User: The target is a 2EXR domain-containing protein from Talaromyces, possibly just one domain of it.

Target sequence: MFHIFSALPAELRLYIWRLSLVHVEPVVGISCVRGVHPTSRRFARLFRASRENPPQLRVSCEARNEALRVYSPYFATEYVPNSRIYLAPDRDIVRLPDSLLGYLGPAELTAIRRLTVQINDYMFFGAYWMEVMWKLSNLIELELVVVLNLPVYTISDDLLQATGLDDTETHSLAKLKQAFVESARTNPEWKLPRIMVTSDSGKAIGEVTVLPEDIEQPDGQ

Starting minibinder: SLEEVLQKALRAAGDDERLLDYIDAIANNPRKARKRARVAEEVLDGDFSPKAEELRKVLAAVPDDDD

Computed backbone of the complex, before any changes:
């Protein structure tokens, strides 16, 4: 089979390489191995992916050239500079826990178009991560995966009644919307992505939509 | 100093990844460290584990943010 492939016209070989690049799992889960600086700051030493890099990068110069038309390397660190995660930003969905948002560098912030964030604490997402959200300058789709029933983190019934909300799903959507509205007011040039909120069980909770009247209508009417 | 508080916080959290993630969020934005520490203190107020109680007390020492 290998000998027959090399005998094909270049046009057919390139077509075969391009077809082989289409059938790839689009969700790329990102994790990291952390280290600790002497200053007691944790840092990302190495990033890992749930998906292997395209094998075409290692097969031949021809295959590599075709793969590089679609894929670019991301998530390198100074500690392991040859460990890279190849992404196709036009197609791939990057999935990561919210605690990794602080490790995104300029290349990742510019390139990521589709992001799924596993949110640890939805009440505090805005305080920790909204600054990163508006720095994702090409983001078009955002999924926020929320954990609603944390054993150690309980929303008091008084808080739920004070907000007029009957359950944690509705409350999570409202709190997340508030965070995006506040950030949009502060950053009026920001083009917000399409934002979907889902539970960690996979249930769709709702969509966050920031309307012009949300921005223009503060409390003091 | 903020660095001294963060060193104590890391010792308090030990190997608890959730507690370590809160400390990372504080350490990664020193200009908002007091604000982020307050958020962590509110979350940890309902956590009675010894590590969480110690961390909450340590985070109270995070210095005020610059204006």
């Amino acid at each position: 089979m290998f000998h027959i492939f090399s005998a094909l016209p270049a046009e057919l070989r390139l077509y075969i390489w391009r077809l082989s690049l289409v059938h790839v799992e689009p969700v790329v889960g990102i994790s990291c191995v952390r280290g600790v600086h002497p200053t007691s700051r944790r840092f990302a030493r190495l990033f890992r992916a749930s998906r292997e890099n395209p094998p075409q990068l290692r097969v031949s110069c021809e295959a590599r050239n075709e793969a590089l038309r679609v894929y670019s390397p991301y998530f390198a660190t100074e500690y392991v500079p040859n460990s890279r995660i190849y992404l196709a930003p036009d197609r791939d969905i990057v999935r990561l826990p919210d605690s990794l948002l602080g490790y995104l560098g300029p290349a990742e912030l510019t390139a990521i178009r589709r992001l799924t964030v596993q949110i640890n604490d939805y009440m505090f997402f805005g305080a920790y991560w909204m600054e990163v959200m508006w720095k994702l300058s090409n983001l078009i789709e955002l999924e926020l995966v929320v954990v609603l029933n944390l054993p150690v983190y309980t929303i008091s019934d008084d808080l739920l009644q004070a907000t007029g909300l009957d359950d944690t799903e509705t409350h999570s959507l409202a709190k997340l919307k508030q965070a995006f509205v506040e950030s949009a007011r502060t950053n009026p040039e920001w083009k917000l992505p399409r934002i979907m909120v889902t539970s960690d069980s996979g249930k769709a909770i709702g969509e966050v939509t920031v309307l012009p009247e949300d921005i223009e209508q503060p409390d003091g009417q | 100093s903020l660095e001294e508080v963060l060193q104590k916080a890391l010792r308090a959290a030990g190997d608890d990844e959730r507690l370590l993630d809160y400390i990372d969020a504080i350490a990664n934005n020193p200009r908002k460290a007091r604000k982020r520490a307050r958020v962590a203190e509110e979350v940890l107020d309902g956590d009675f584990s010894p590590k969480a109680e110690e961390l909450r007390k340590v985070l109270a020492a995070v210095p005020d943010d610059d204006d």

Expert: All structures and binding effects here come from computation rather than measurement.

User: The binder's D24 forms salt bridges with target R34 and R42, and its A40 has a backbone hydrogen bond with target Y128. Would D to S at position 24, with A to V at position 40, change binding?

Expert: Yes, it is predicted to weaken, so the starting design remains the baseline. No reliable binding arrangement emerges. Losing a charge that pairs with arginines is a plausible cause, but either mutation could be responsible.

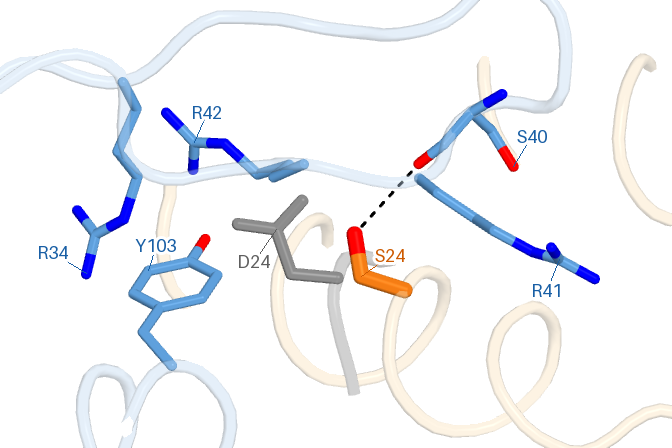
D to S at position 24 near target R34 and R42, with old side chain gray, new orange and target residues blue. Each close-up shows one of several predicted models, with close polar atoms joined by dashes; the description keeps to bonds found in a majority of the models.

User: Binder L20 rests against target R42, and binder A27 grazes target R41. Would a variant with L to G at position 20 and A to V at position 27 outcompete the baseline?

Expert: No, it is predicted to lose, and its placement is uncertain. Glycine removes the side chain and tends to loosen helices, though the valine may also matter.

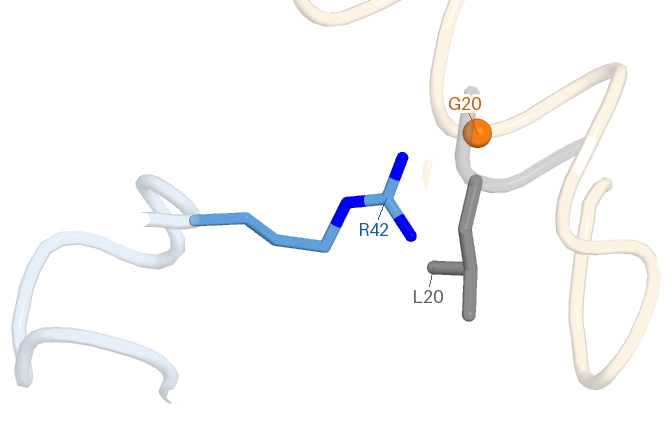
L to G at position 20, beside target R42.

User: Binder A25 lies against target Y128. Is the effect of A to G at position 25, with L to V at position 20 beside target R42, positive, negative or null?

Expert: Negative, by prediction, with no clear docking. Both replacements are smaller and less suited to a helix, so either could undermine the binder's second helix.

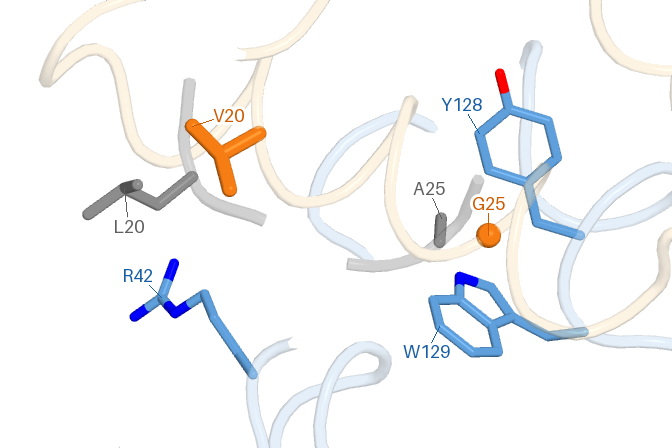
A to G at position 25 and L to V at position 20, near target R42, Y128 and W129.

User: Binder E17 forms a salt bridge with target R42. Does E to K at position 17 damage the interface?

Expert: Yes, binding likely suffers in the model, which cannot place this variant reliably. Reversing the charge probably turns attraction to R42 into repulsion.

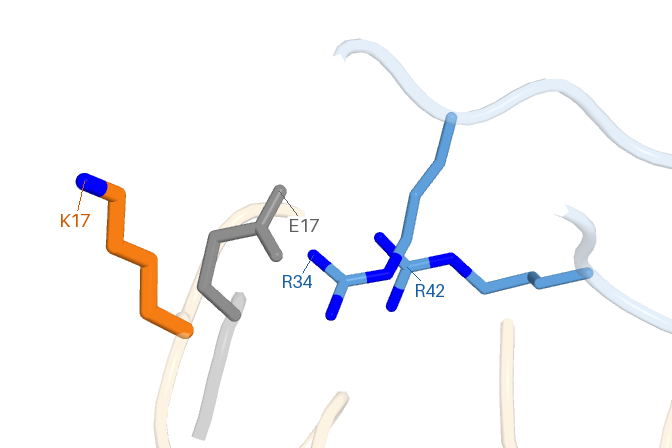
E to K at position 17, near target R34 and R42.

User: Binder Q7 touches target S40. Would Q to S at position 7, with L to E at position 20 against target R42, alter binding?

Expert: Yes, weaker binding is predicted, without a dependable complex. Glutamate might seem suited to arginine, but leucine's nonpolar contact could matter more. The mutations' effects cannot be separated.

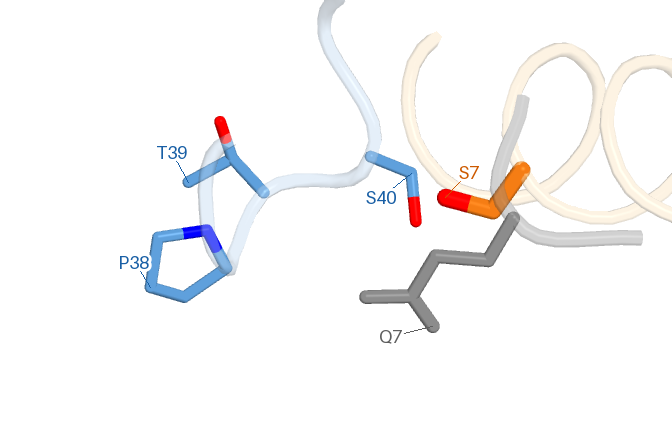
Q to S at position 7, near target T39 and S40.

User: G46, in a binder loop, just brushes target V152. Would G to L at position 46 outcompete the baseline?

Expert: Plausibly not; they look evenly matched in the predictions, so the baseline stays. Leucine settles against V152, but this contact apparently adds little.

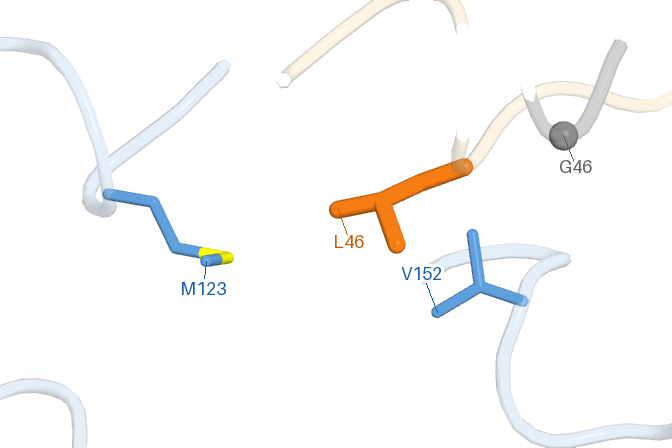
G to L at position 46, near target M123 and V152.

User: What effect on affinity does L to F at position 20 have, where the binder's leucine meets target R42?

Expert: A negative one is predicted, with no trustworthy bound structure. Phenylalanine is also nonpolar, so size and shape probably matter here. Every variant replacing L20 has fared worse, though only this one isolates it.

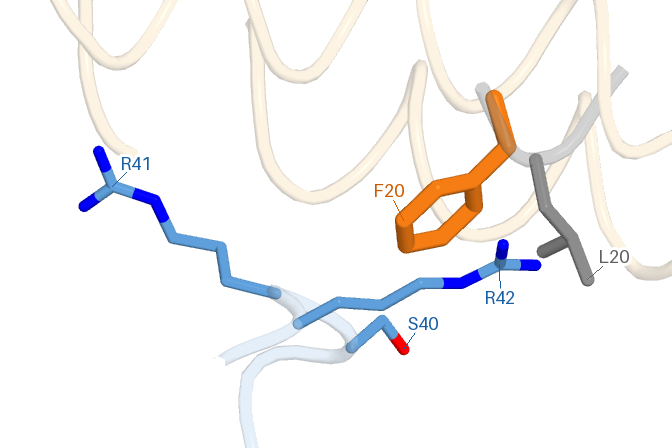
L to F at position 20, near target S40, R41 and R42.

User: Binder A40 bonds to target Y128 through its backbone, and binder E42 leans on target F124. Do A to S at position 40 and E to Q at position 42 harm the interface?

Expert: No, predicted binding holds about level, and neither is kept. S40 of the binder adds a hydrogen bond to Y128, and Q42 trades F124 for a backbone hydrogen bond with target Y153. Binder R36 loses its backbone bond to Y128, so gains and losses may cancel.

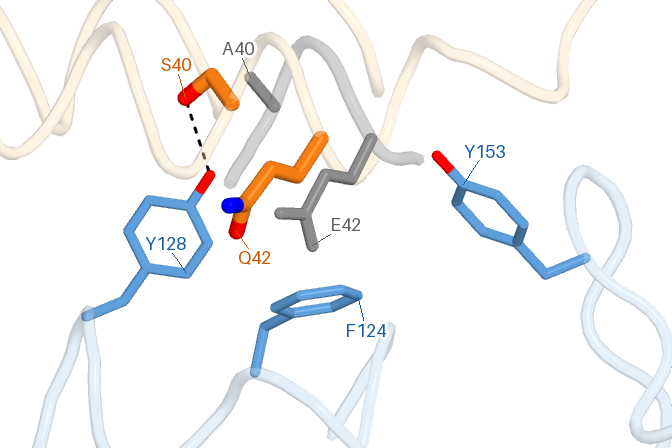
A to S at position 40 and E to Q at position 42, near target F124, Y128 and Y153.

User: Would E to R at position 17, replacing the binder glutamate paired with target R42, make any difference?

Expert: Yes, the variant is expected to bind more weakly, and its docking is unresolved. As with lysine, a positive charge probably repels R42.

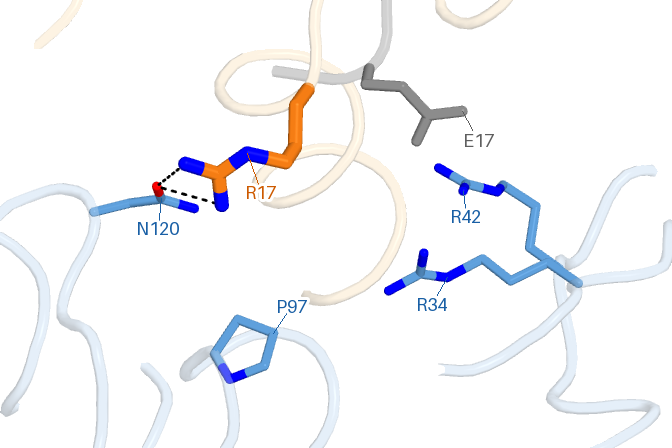
E to R at position 17, near target R34 and R42.

User: Binder Y22 hydrogen-bonds to target D121 and touches both it and Y128. Would Y to H at position 22 outcompete the baseline?

Expert: Yes, it is predicted to, and it becomes the baseline. Histidine leaves D121, nestles against target F124 and Y128, and hydrogen-bonds to Y128. Binder A27 gains contact with target R41, while binder R36 loses its backbone bond to Y128. A smaller polar ring may fit this aromatic patch better.

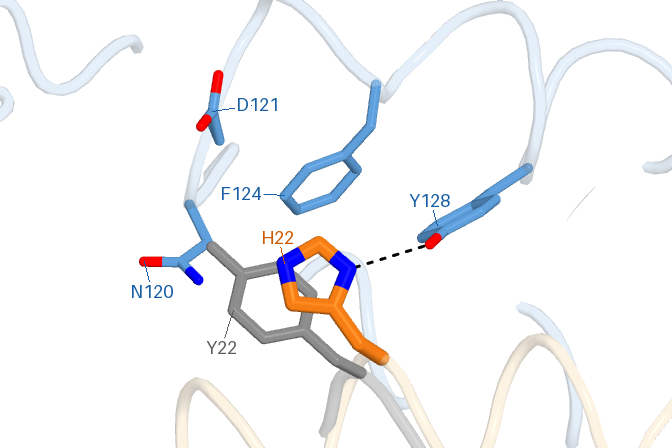
Y to H at position 22, near target D121, F124 and Y128.

User: Binder V39 sits against target F124, A127 and Y128. Is V to I at position 39 positive, negative or null for affinity?

Expert: Negative, in the prediction. Isoleucine keeps F124 and A127 but loses Y128, and binder A27 parts from target R41. The extra carbon may disturb a snug fit.

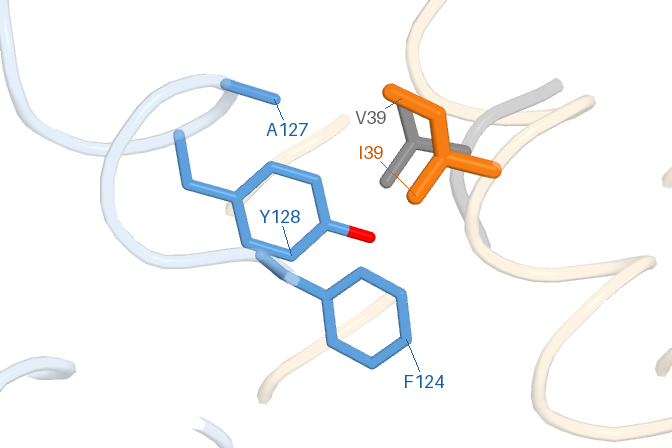
V to I at position 39, near target F124, A127 and Y128.

User: Binder H22 contacts target F124 and hydrogen-bonds to Y128. Does H to I at position 22 damage the interface?

Expert: Yes, binding is expected to suffer. Isoleucine only skims Y128, although binder R36 regains its backbone bond there. Unlike tyrosine and histidine, it offers neither a ring nor a hydrogen-bonding group, which probably explains the decline.

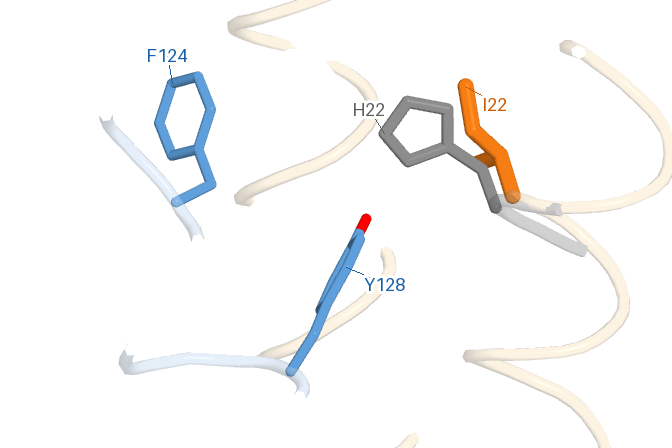
H to I at position 22, near target F124 and Y128.

User: In the baseline, A25 is tucked against target Y128 and W129. Would A to E at position 25 change binding?

Expert: Yes, it is predicted to be far weaker, with no credible complex. A longer, charged side chain probably cannot fit against these rings.

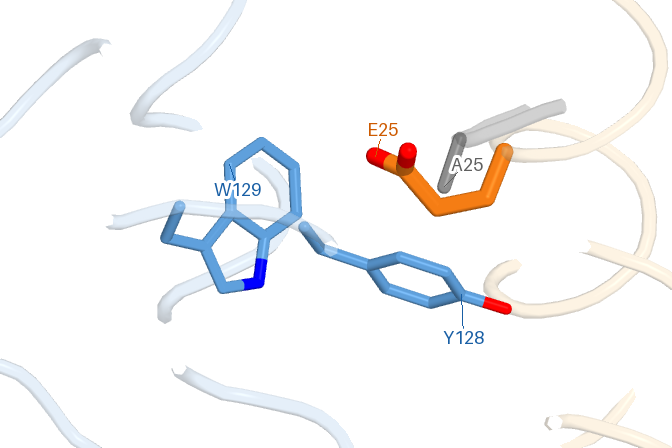
A to E at position 25, near target Y128 and W129.

User: Binder R36 lies along target Y128 and hydrogen-bonds to its backbone. Would R to K at position 36 outcompete the baseline?

Expert: Yes, the predictions favor it, making it the new baseline. Lysine keeps both interactions and adds a salt bridge to target E131, which binder N28 now hydrogen-bonds to and N29 touches. The compact charged tip may let these residues gather around E131.

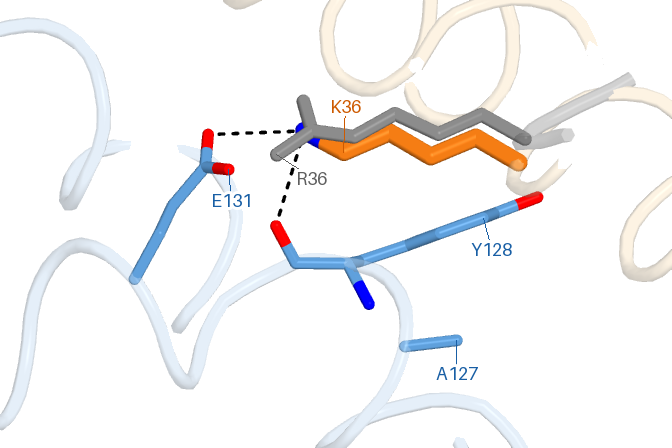
R to K at position 36, near target Y128 and E131.

User: Binder L10 touches target S40, and binder K32 forms a salt bridge with target E131. What is the effect of L to R at position 10 with K to L at position 32?

Expert: Positive for predicted affinity, and both are kept. R10 reaches target S40 and R41, while L32 rests on E131 without a salt bridge. Binder Q7 leaves target S40, and binder D24 loses its bridge to target R34. Binder K36 may already satisfy E131's charge, but the contacts do not clearly explain the gain, and neither mutation can be credited alone.

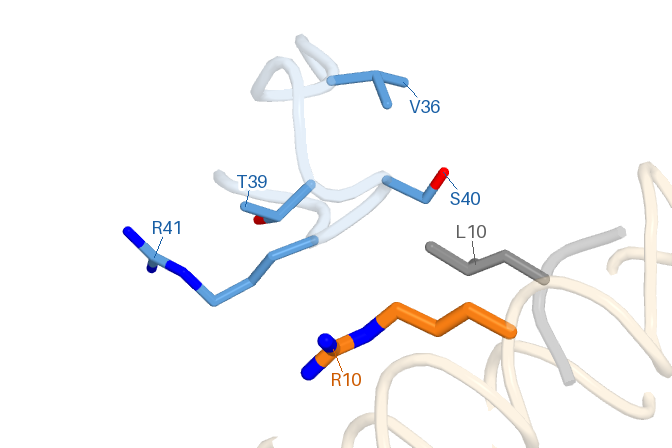
L to R at position 10, near target S40 and R41.

User: Which design is best overall, and what does this target want?

Expert: The last variant, with R10, H22, L32 and K36, is predicted to bind far better than the start, through a confidently modelled interface.

Final sequence: SLEEVLQKARRAAGDDERLLDHIDAIANNPRLARKKARVAEEVLDGDFSPKAEELRKVLAAVPDDDD

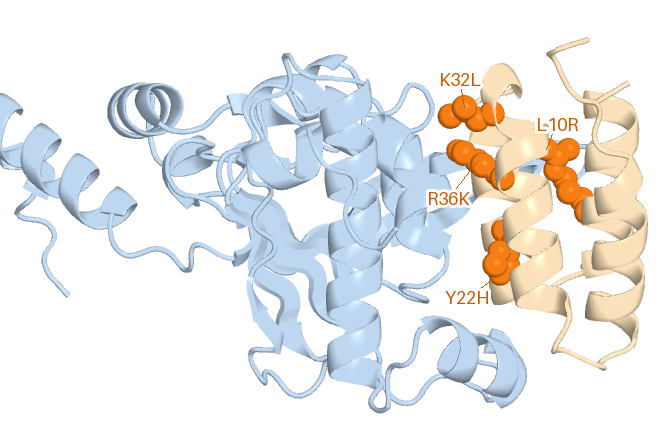
The final complex, with target pale blue, binder pale orange and changed side chains as orange spheres.

The predictions favor acidic binder residues facing the target's arginines: E17, D21 and D24 pair with R42, and D21 also with R34, though D21 is never varied. Beside them, leucine suits position 20. Against the target's F124, Y128 and W129, they favor closely fitting side chains: histidine at 22, alanine at 25 and valine at 39. Target E131 suits lysine at 36, supported by binder N28 and N29. R10 and L32 are favored only as a pair.

The predictions argue against positive charge at 17, phenylalanine at 20, isoleucine at 22 or 39, and especially glutamate at 25.